# Shaping a minibinder for a tail fiber assembly protein

A phenylalanine on a loop, right beside a glutamate, is the landmark of this site on a tail fiber assembly protein from the Rhizobium/Agrobacterium group. The binder is a helical protein of 82 residues. Every structure and every effect on binding described here is a computational prediction, not a measurement.

Target sequence: MKSALVKNGAIDTISFEPQKKPWIDVADDVFAGFVKDGTGWKAPPSEPVAVDDYQHAIQRLVDEKASARRYNSGDALASYVASTVPAWKAEAEAFVAWRDAVWQYAYAELAKVQAEARDQPSIADFLLELPEIVWPNS

Starting binder: SRKEKLEDIYKSLKGLKKLIQSYAKNSLNPSKTIAKDILKNLKMILKDLGVDLKIDEKLEYYDEFIKEVEKLMSAAKKKIAQ

Co-folded model of the target and the binder:
Amino acid sequence: MKSALVKNGAIDTISFEPQKKPWIDVADDVFAGFVKDGTGWKAPPSEPVAVDDYQHAIQRLVDEKASARRYNSGDALASYVASTVPAWKAEAEAFVAWRDAVWQYAYAELAKVQAEARDQPSIADFLLELPEIVWPNS
Amino acid sequence: SRKEKLEDIYKSLKGLKKLIQSYAKNSLNPSKTIAKDILKNLKMILKDLGVDLKIDEKLEYYDEFIKEVEKLMSAAKKKIAQ
């Protein structure tokens, strides 16, 4: 249990110290920024997810796959498609093909969301839909 | 009691972690408004927890905010054990 000070129908301040009126008692899972919801409090919604947020999440995933293979970034790995080292070239070609498949899928699904042919997914759920990379045998 | 307060702080930190995890379902990073609210809550909790920790105010990603919450949870649990 903690105390809260309310301003304009929202939780303004919390304290775990004893407080006097006009502070009220609230549950441990109520925080500053929460708004009145009937007899309780609810978290404010996050802002709507923008196309840029999906793009940033996908780019982060792409770079993480390259980093897992000890390359500095997706762009660094992709640059090895012209490598004279066969192992590096093979990894770069698999990565580029996968990265292209990822973005092709993402743009196709964006078009479906824009046409109202599917509901907009969360970013976490959308990342799970992406094709998986298959690395060449080493 | 001191122990009761520290246990309530720990429960609130668990709740805050769960809240941030729910926001993270939709994005890697918070809006400015959500980030400000998370930082405000962390600062108020840290003040009442009374440990010598600094909160990084330039965090950009939800997973970084979750790590900050986990640092405070560890500190609270350590104080409860003392």

Each variant is built on the running best and compared with it. Residues belong to the binder unless marked as the target's.

## Lys5 to Ala, Leu19 to Thr, Leu28 to Lys

In helix 1, Lys5 touches target Phe16 and forms a salt bridge with target Glu17, while Leu19 meets target Phe34. Leu28, in a loop, rests on target His56 and Ala57.

Q: Is this variant predicted to hold onto the target as well as before?

A: No, far less well. No reliable binding arrangement emerges. Losing nonpolar surface may be responsible, but the mutations cannot be separated.

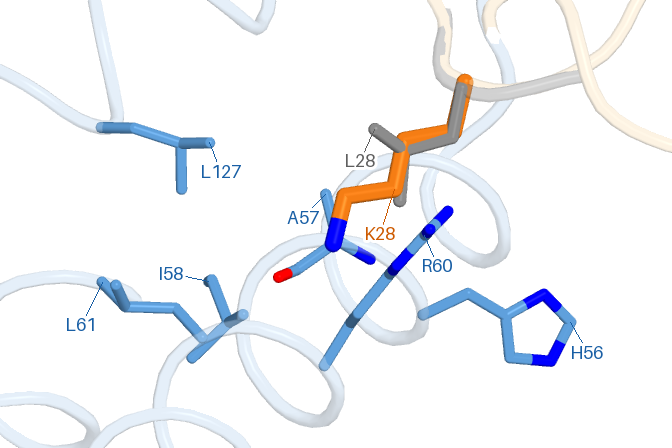
Leu28 to Lys, overlaid on the earlier pose near target His56, Ala57 and Arg60, with the old side chain gray, the new one orange and target residues blue. Each close-up shows one of several predicted models, with close polar atoms joined by dashes; the text goes by what most predictions agree on, which may be fewer bonds.

## Gly15 to Pro

Gly15, in helix 1, only grazes target Phe31.

Q: Is the predicted effect on affinity enhancing, neutral or detrimental?

A: Enhancing, and this becomes the running best. Pro15 lies against target Asp29 and Phe31, and Ile34 gains contact with target Ser46. Proline often disrupts helices, but here its ring probably fills space that glycine leaves empty.

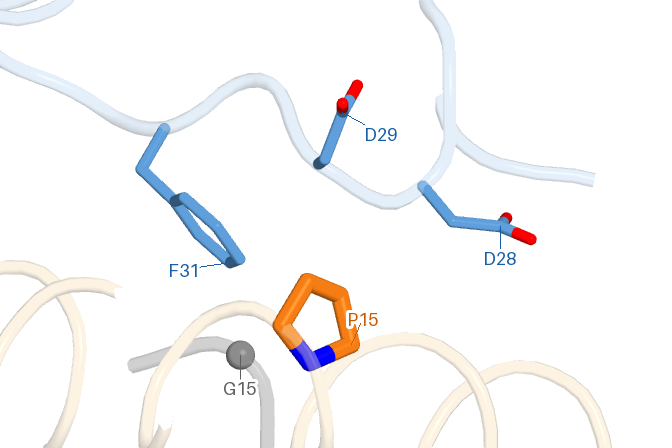
Gly15 to Pro beside target Asp28, Asp29 and Phe31.

## Ile34 to Lys

Ile34, in helix 2, leans on target Ser46.

Q: Is predicted binding preserved?

A: No, it is greatly reduced. Lys34 finds no lasting partner, and Ile45 leaves target Ile14. A flexible, charged chain seems a poor substitute for a compact nonpolar one here.

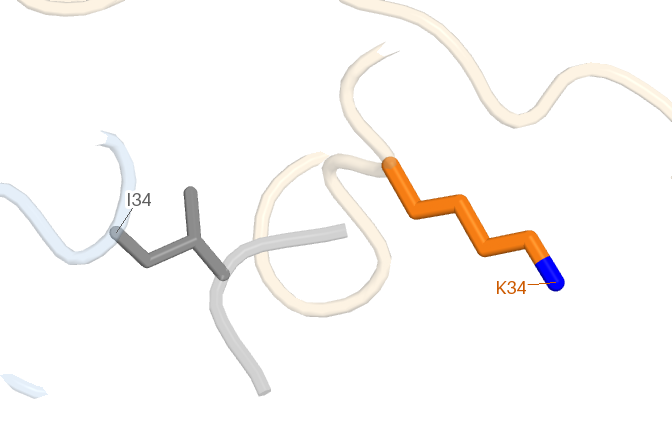
Ile34 to Lys, with the old binder overlaid on the new pose and no target residue near enough to draw.

## Ser31 to Asn, Asp37 to Ile, Met44 to Leu

Loop residue Ser31 hydrogen-bonds to target Glu47. In helix 2, Asp37 skims target Ala32 and Gly33, and Met44 covers target Thr13 and Ile14.

Q: With only these differences from the running best, would predicted binding remain the same?

A: No, it would increase, and all three carry forward. Asn31 touches Glu47 without the hydrogen bond, Leu44 keeps methionine's partners, and Ile37 reaches target Gly33 and Pro44. Ile34 shifts from target Ser46 to Pro44 as well. Added nonpolar packing plausibly helps, though no single mutation can claim the gain.

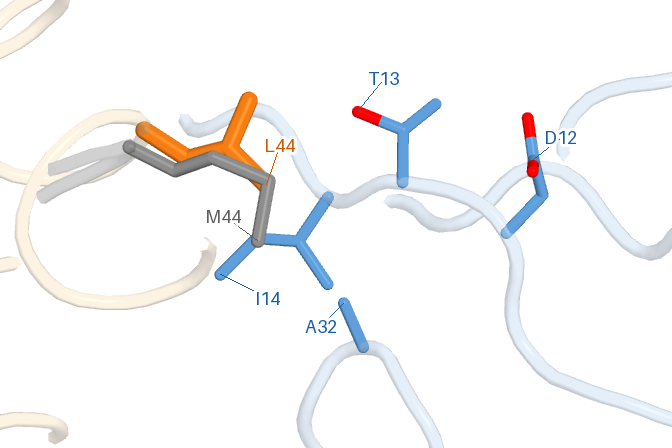
Met44 to Leu beside target Thr13 and Ile14.

## Ile9 to Ala, Leu16 to Ala, Leu19 to Lys

These helix 1 residues meet target Phe16, Phe31 and Phe34, respectively.

Q: Would you call this variant a gain or a loss for predicted binding?

A: Seemingly a large loss, with no dependable placement on the target. Aromatic rings generally favor nonpolar neighbors, so shrinking two and charging the third probably removes important packing.

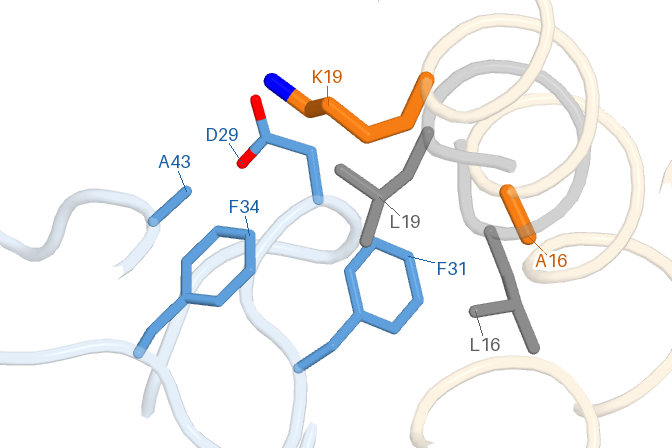
Leu19 to Lys and Leu16 to Ala near target Phe31 and Phe34.

## Lys11 to Arg

Lys11, in helix 1, hardly reaches target Asp28.

Q: Does the modelled variant hold on as well as before?

A: Yes, about as well, and the running best stands. Arg11 forms a salt bridge with Asp28, but such pairs often earn little when water competes for both charges.

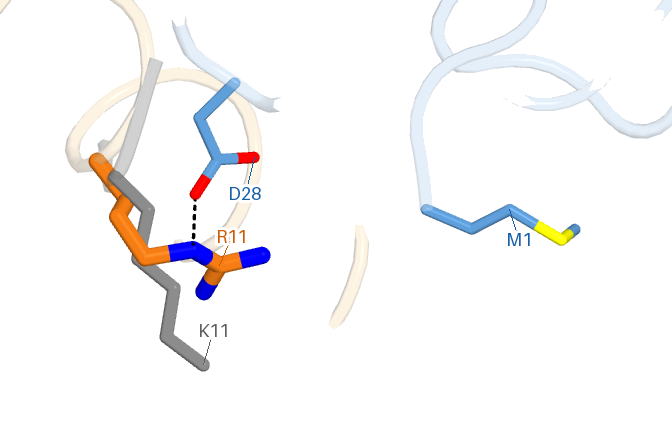
Lys11 to Arg near target Met1 and Asp28.

## Ile9 to Trp

Ile9 sits against target Phe16.

Q: How would you classify the computed effect on affinity?

A: Strongly detrimental. Trp9 still touches Phe16, but Asp8 loses its hydrogen bond to the backbone of target Met1. The bulky ring may disturb how this end of helix 1 settles.

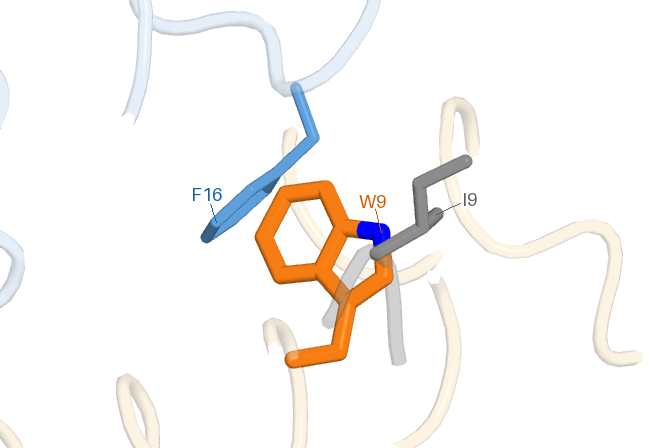
Ile9 to Trp beside target Phe16.

## Tyr23 to His, Lys40 to Arg, Tyr61 to Trp

Tyr23, in helix 1, touches target Ser46 and hydrogen-bonds to the backbone of target Pro44. Lys40, in helix 2, makes a salt bridge and a hydrogen bond with target Asp12. Loop residue Tyr61 rests on target Arg60.

Q: Is binding expected to be preserved?

A: No, it falls sharply. His23 loses its hydrogen bond and Arg40 its salt bridge, while Trp61 adds contact with target His56 and Ala57. The lost polar links may outweigh that extra packing.

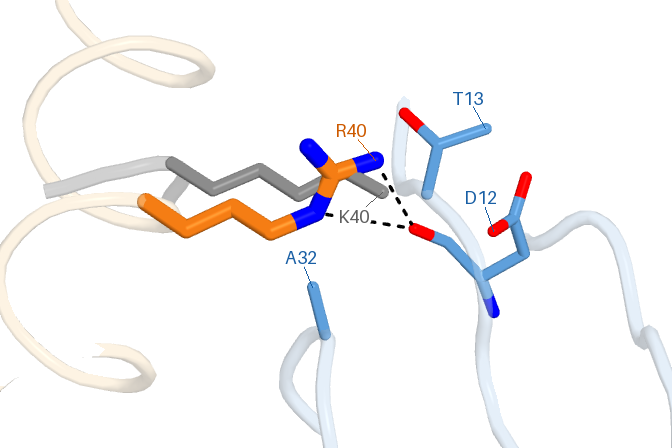
Lys40 to Arg near target Asp12, Thr13 and Ala32.

## Lys5 to Ala, Asp8 to Asn, Leu44 to Ser

Lys5 and Asp8 flank target Phe16, pairing with target Glu17 and the Met1 backbone, respectively. Leu44 covers target Thr13 and Ile14.

Q: If nothing else changed, would computed binding stay the same?

A: No, it would drop steeply. Asn8 keeps its hydrogen bond, but Ala5 and Ser44 lose steady contact, the binder shifts, and Tyr23 lets go of the target. The two shortened side chains are the likelier causes.

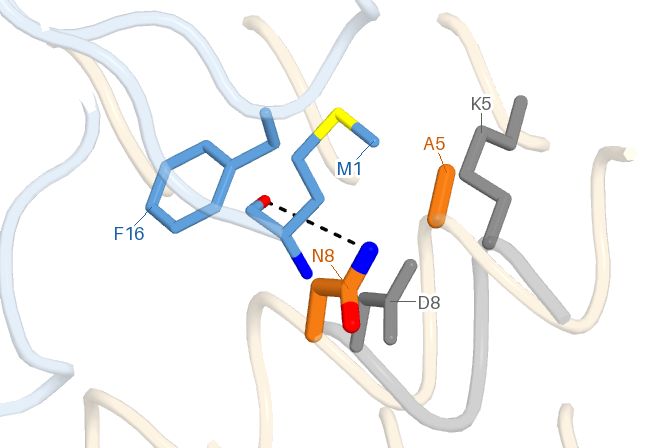
Asp8 to Asn and Lys5 to Ala near target Met1 and Phe16, with the old binder overlaid on the new pose.

## Lys11 to Leu, Leu19 to Phe, Asn41 to Arg

Lys11 brushes target Asp28, and Leu19 meets target Phe34. Asn41, in helix 2, nestles against target Phe31 and Ala32, hydrogen-bonding to the latter's backbone.

Q: In your view, is this a predicted gain or loss?

A: Apparently a heavy loss. The binder has no convincing docked position, perhaps because larger residues at 19 and 41 crowd the interface.

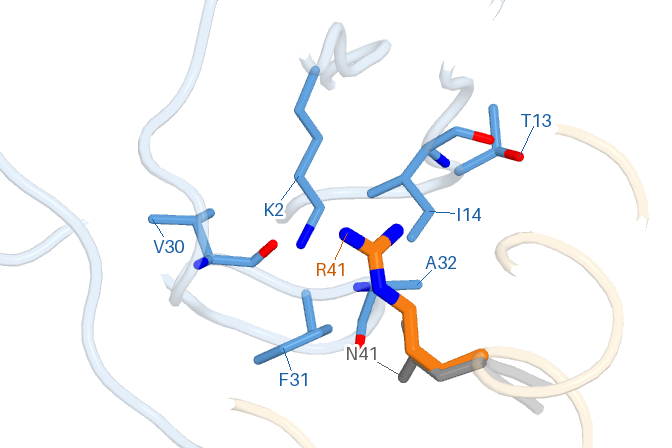
Asn41 to Arg, overlaid on the earlier pose near target Ile14, Phe31 and Ala32.

## Lys5 to Thr, Ser12 to Ala, Asn41 to Gly

Lys5 pairs with target Glu17, and Asn41 with the target Ala32 backbone. Ser12, in helix 1, touches target Phe16 and hydrogen-bonds to target Lys2 and the Asp28 backbone.

Q: Is the variant expected to hold on as well as before?

A: No, much less well, and its position is uncertain. None of the replacements is likely to reproduce the original polar links, which may be too much to lose at once.

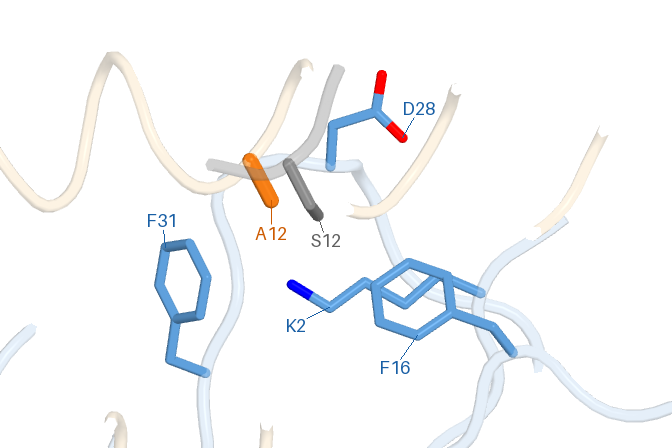
Ser12 to Ala, overlaid on the earlier pose near target Lys2, Phe16 and Asp28.

## Lys5 to Leu

Lys5 lies on target Phe16 and forms a salt bridge with target Glu17.

Q: Is the modelled effect enhancing, neutral or detrimental?

A: Neutral, so the mutation is not kept. Leu5 contacts both residues, and Lys11 gains a salt bridge with target Asp28. Packing at position 5 may matter more than charge.

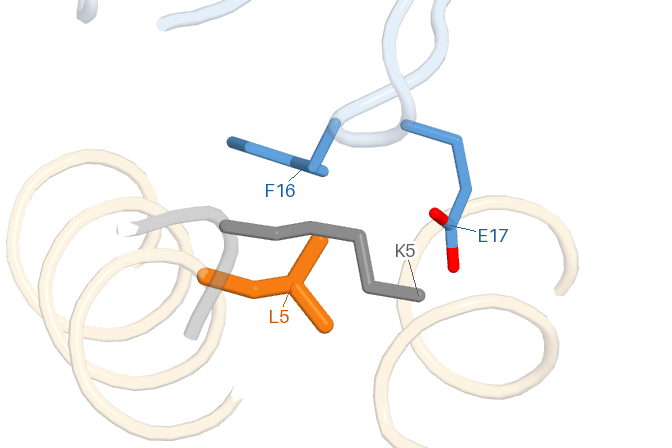
Lys5 to Leu beside target Phe16 and Glu17.

## Tyr61 to Gly

The ring of Tyr61 rests on target Arg60.

Q: Does predicted binding survive this mutation?

A: Yes, it is essentially preserved, and the running best is unchanged. Gly61 makes no stable contact and Leu28 leaves target Ala57, suggesting that these contacts contribute little.

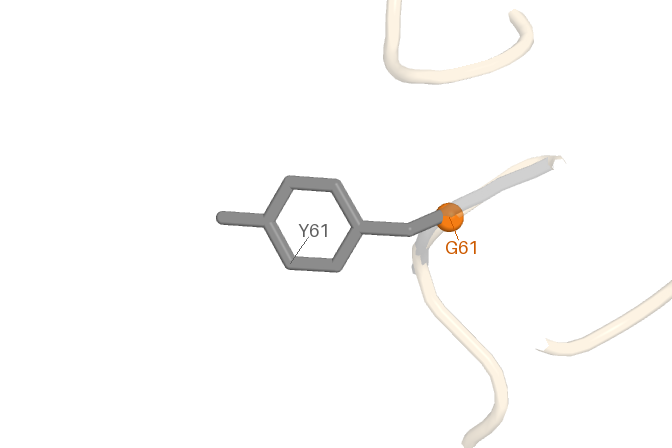
Tyr61 to Gly, with the old binder overlaid on the new pose and no target residue close enough to show.

## Asn41 to Ile

Asn41 touches target Phe31 and hydrogen-bonds to the target Ala32 backbone.

Q: If this were the only difference, would predicted binding remain the same?

A: No, it would decrease greatly. Ile41 keeps the packing but cannot make the hydrogen bond. Ile37 also loses target Gly33, and Leu44 loses target Ile14. Asparagine's amide probably helps seat helix 2.

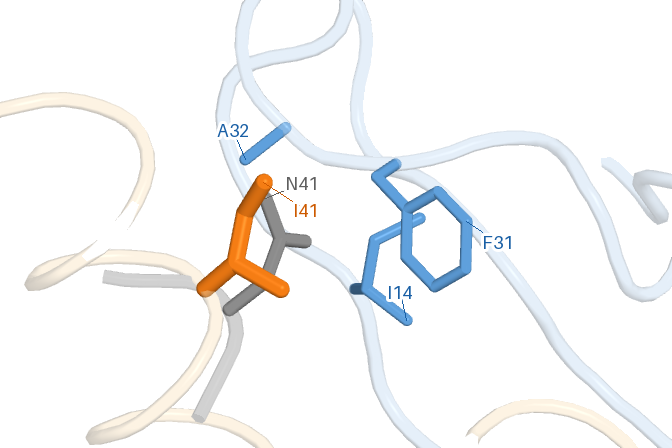
Asn41 to Ile near target Ile14, Phe31 and Ala32.

## Ser12 to Ile, Asp48 to Pro, Tyr61 to Arg

Ser12 hydrogen-bonds to target Lys2 and Asp28. Asp48, in helix 2, hydrogen-bonds to the target Phe16 backbone, close to the like charge of target Glu17. Tyr61 touches target Arg60.

Q: Would you judge this a gain or a loss for computed binding?

A: Seemingly a severe loss. Ile12 and Pro48 still touch the target but lose those hydrogen bonds, and Arg61 has no steady partner. Lys5's contacts and Asp8's hydrogen bond vanish too. The polar network around target Phe16 appears to unravel.

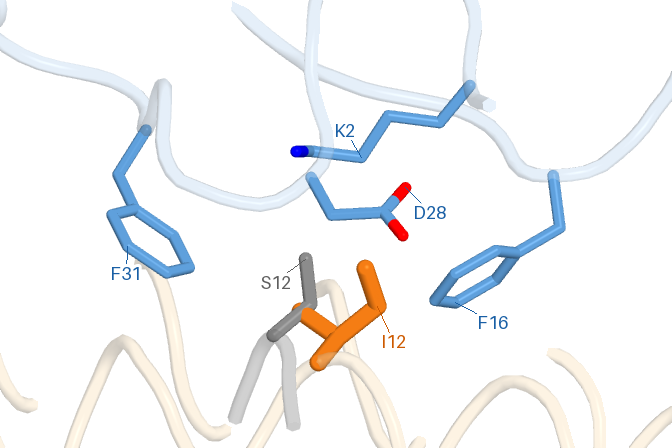
Ser12 to Ile among target Lys2, Phe16, Asp28 and Phe31.

## Lys11 to Ser

Lys11 makes only glancing contact with target Asp28.

Q: Is the variant predicted to hold on as well as before?

A: Yes, about equally well, and it is not adopted. Ser11 is just as marginal a neighbor, so lysine's length seems unnecessary.

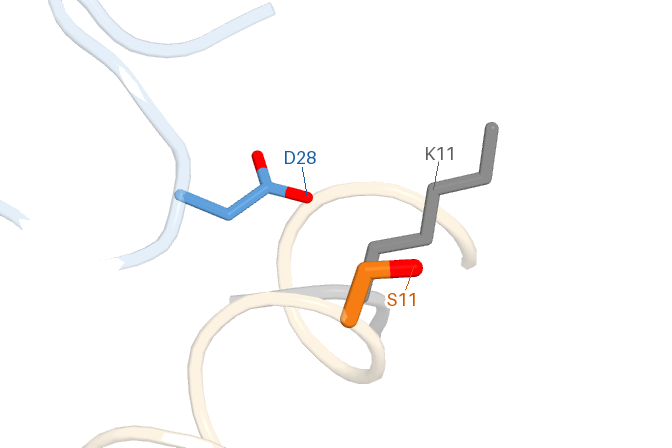
Lys11 to Ser near target Asp28.

## Asp8 to Glu, Ser12 to Thr, Lys25 to Asp

Asp8 hydrogen-bonds to target Met1, and Ser12 to target Lys2 and Asp28. Lys25, in helix 1, has a backbone hydrogen bond with target Ser122.

Q: Which class fits the predicted effect: enhancing, neutral or detrimental?

A: Detrimental. Glu8 and Thr12 keep their hydrogen bonds, but Glu8 brings negative charge near target Asp28, and Asp25 merely grazes Ser122. Either could explain the decline.

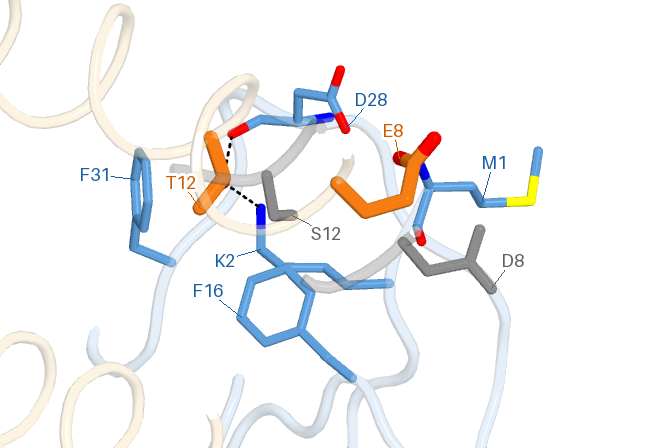
Ser12 to Thr and Asp8 to Glu near target Met1, Lys2, Phe16 and Asp28.

## Asn31 to Ser

Asn31 touches target Glu47, and this mutation restores the starting residue.

Q: Is modelled binding preserved?

A: Yes, essentially, so Asn31 stays. Ser31 also touches Glu47. This suggests that the earlier three-mutation gain owes more to Ile37, Leu44 or both.

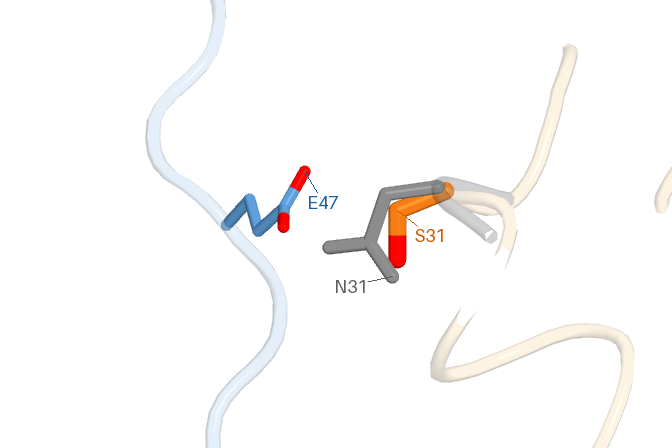
Asn31 to Ser beside target Glu47.

## Lys11 to Glu

Lys11 sits at the fringe of target Asp28.

Q: With this difference alone, would predicted binding remain the same?

A: Yes, roughly, and the running best stands. Glu11 scarcely meets Asp28, probably leaving the like charges far enough apart to be tolerated.

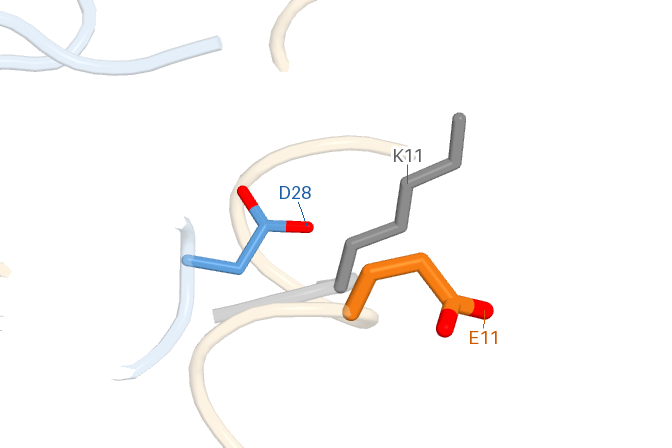
Lys11 to Glu near target Asp28.

## What the predictions favor

The overall best carries Gly15 to Pro, Ser31 to Asn, Asp37 to Ile and Met44 to Leu. It is predicted to bind far better than the start, with a confidently modelled interface.

Final binder: SRKEKLEDIYKSLKPLKKLIQSYAKNSLNPNKTIAKIILKNLKLILKDLGVDLKIDEKLEYYDEFIKEVEKLMSAAKKKIAQ

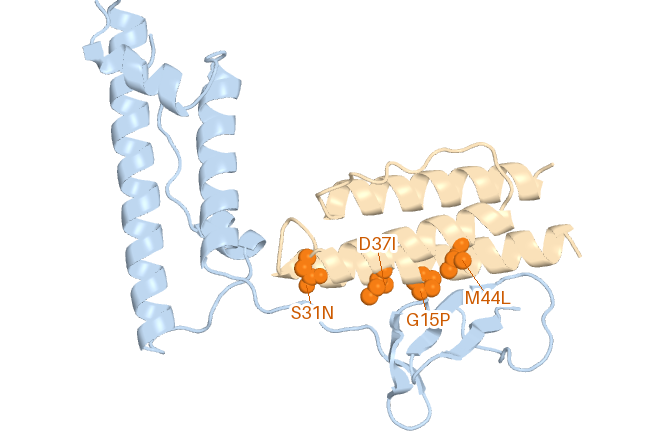
The final complex, with the target pale blue, the binder pale orange and side chains that differ from the start as orange spheres.

The predictions favor moderately sized nonpolar side chains along the target's phenylalanines: Ile9 at Phe16, Pro15 and Leu16 at Phe31, and Leu19 at Phe34. On helix 2, they favor Ile34 and Ile37 against target Pro44, and Leu44 over target Thr13 and Ile14. Of these, only positions 9, 15 and 34 are tested alone.

Well-placed polar groups complete the interface. The clearest case is Asn41 at the target Ala32 backbone, while combined mutations also point to Ser12, Tyr23, Lys40 and Asp48. Position 5 accepts lysine or leucine, position 31 serine or asparagine, position 11 either charge, and position 61 even glycine.

The predictions argue against tryptophan at 9, lysine at 34 and isoleucine at 41, and more broadly against stripping packing from the target's aromatic rings or trading hydrogen bonds for nonpolar bulk.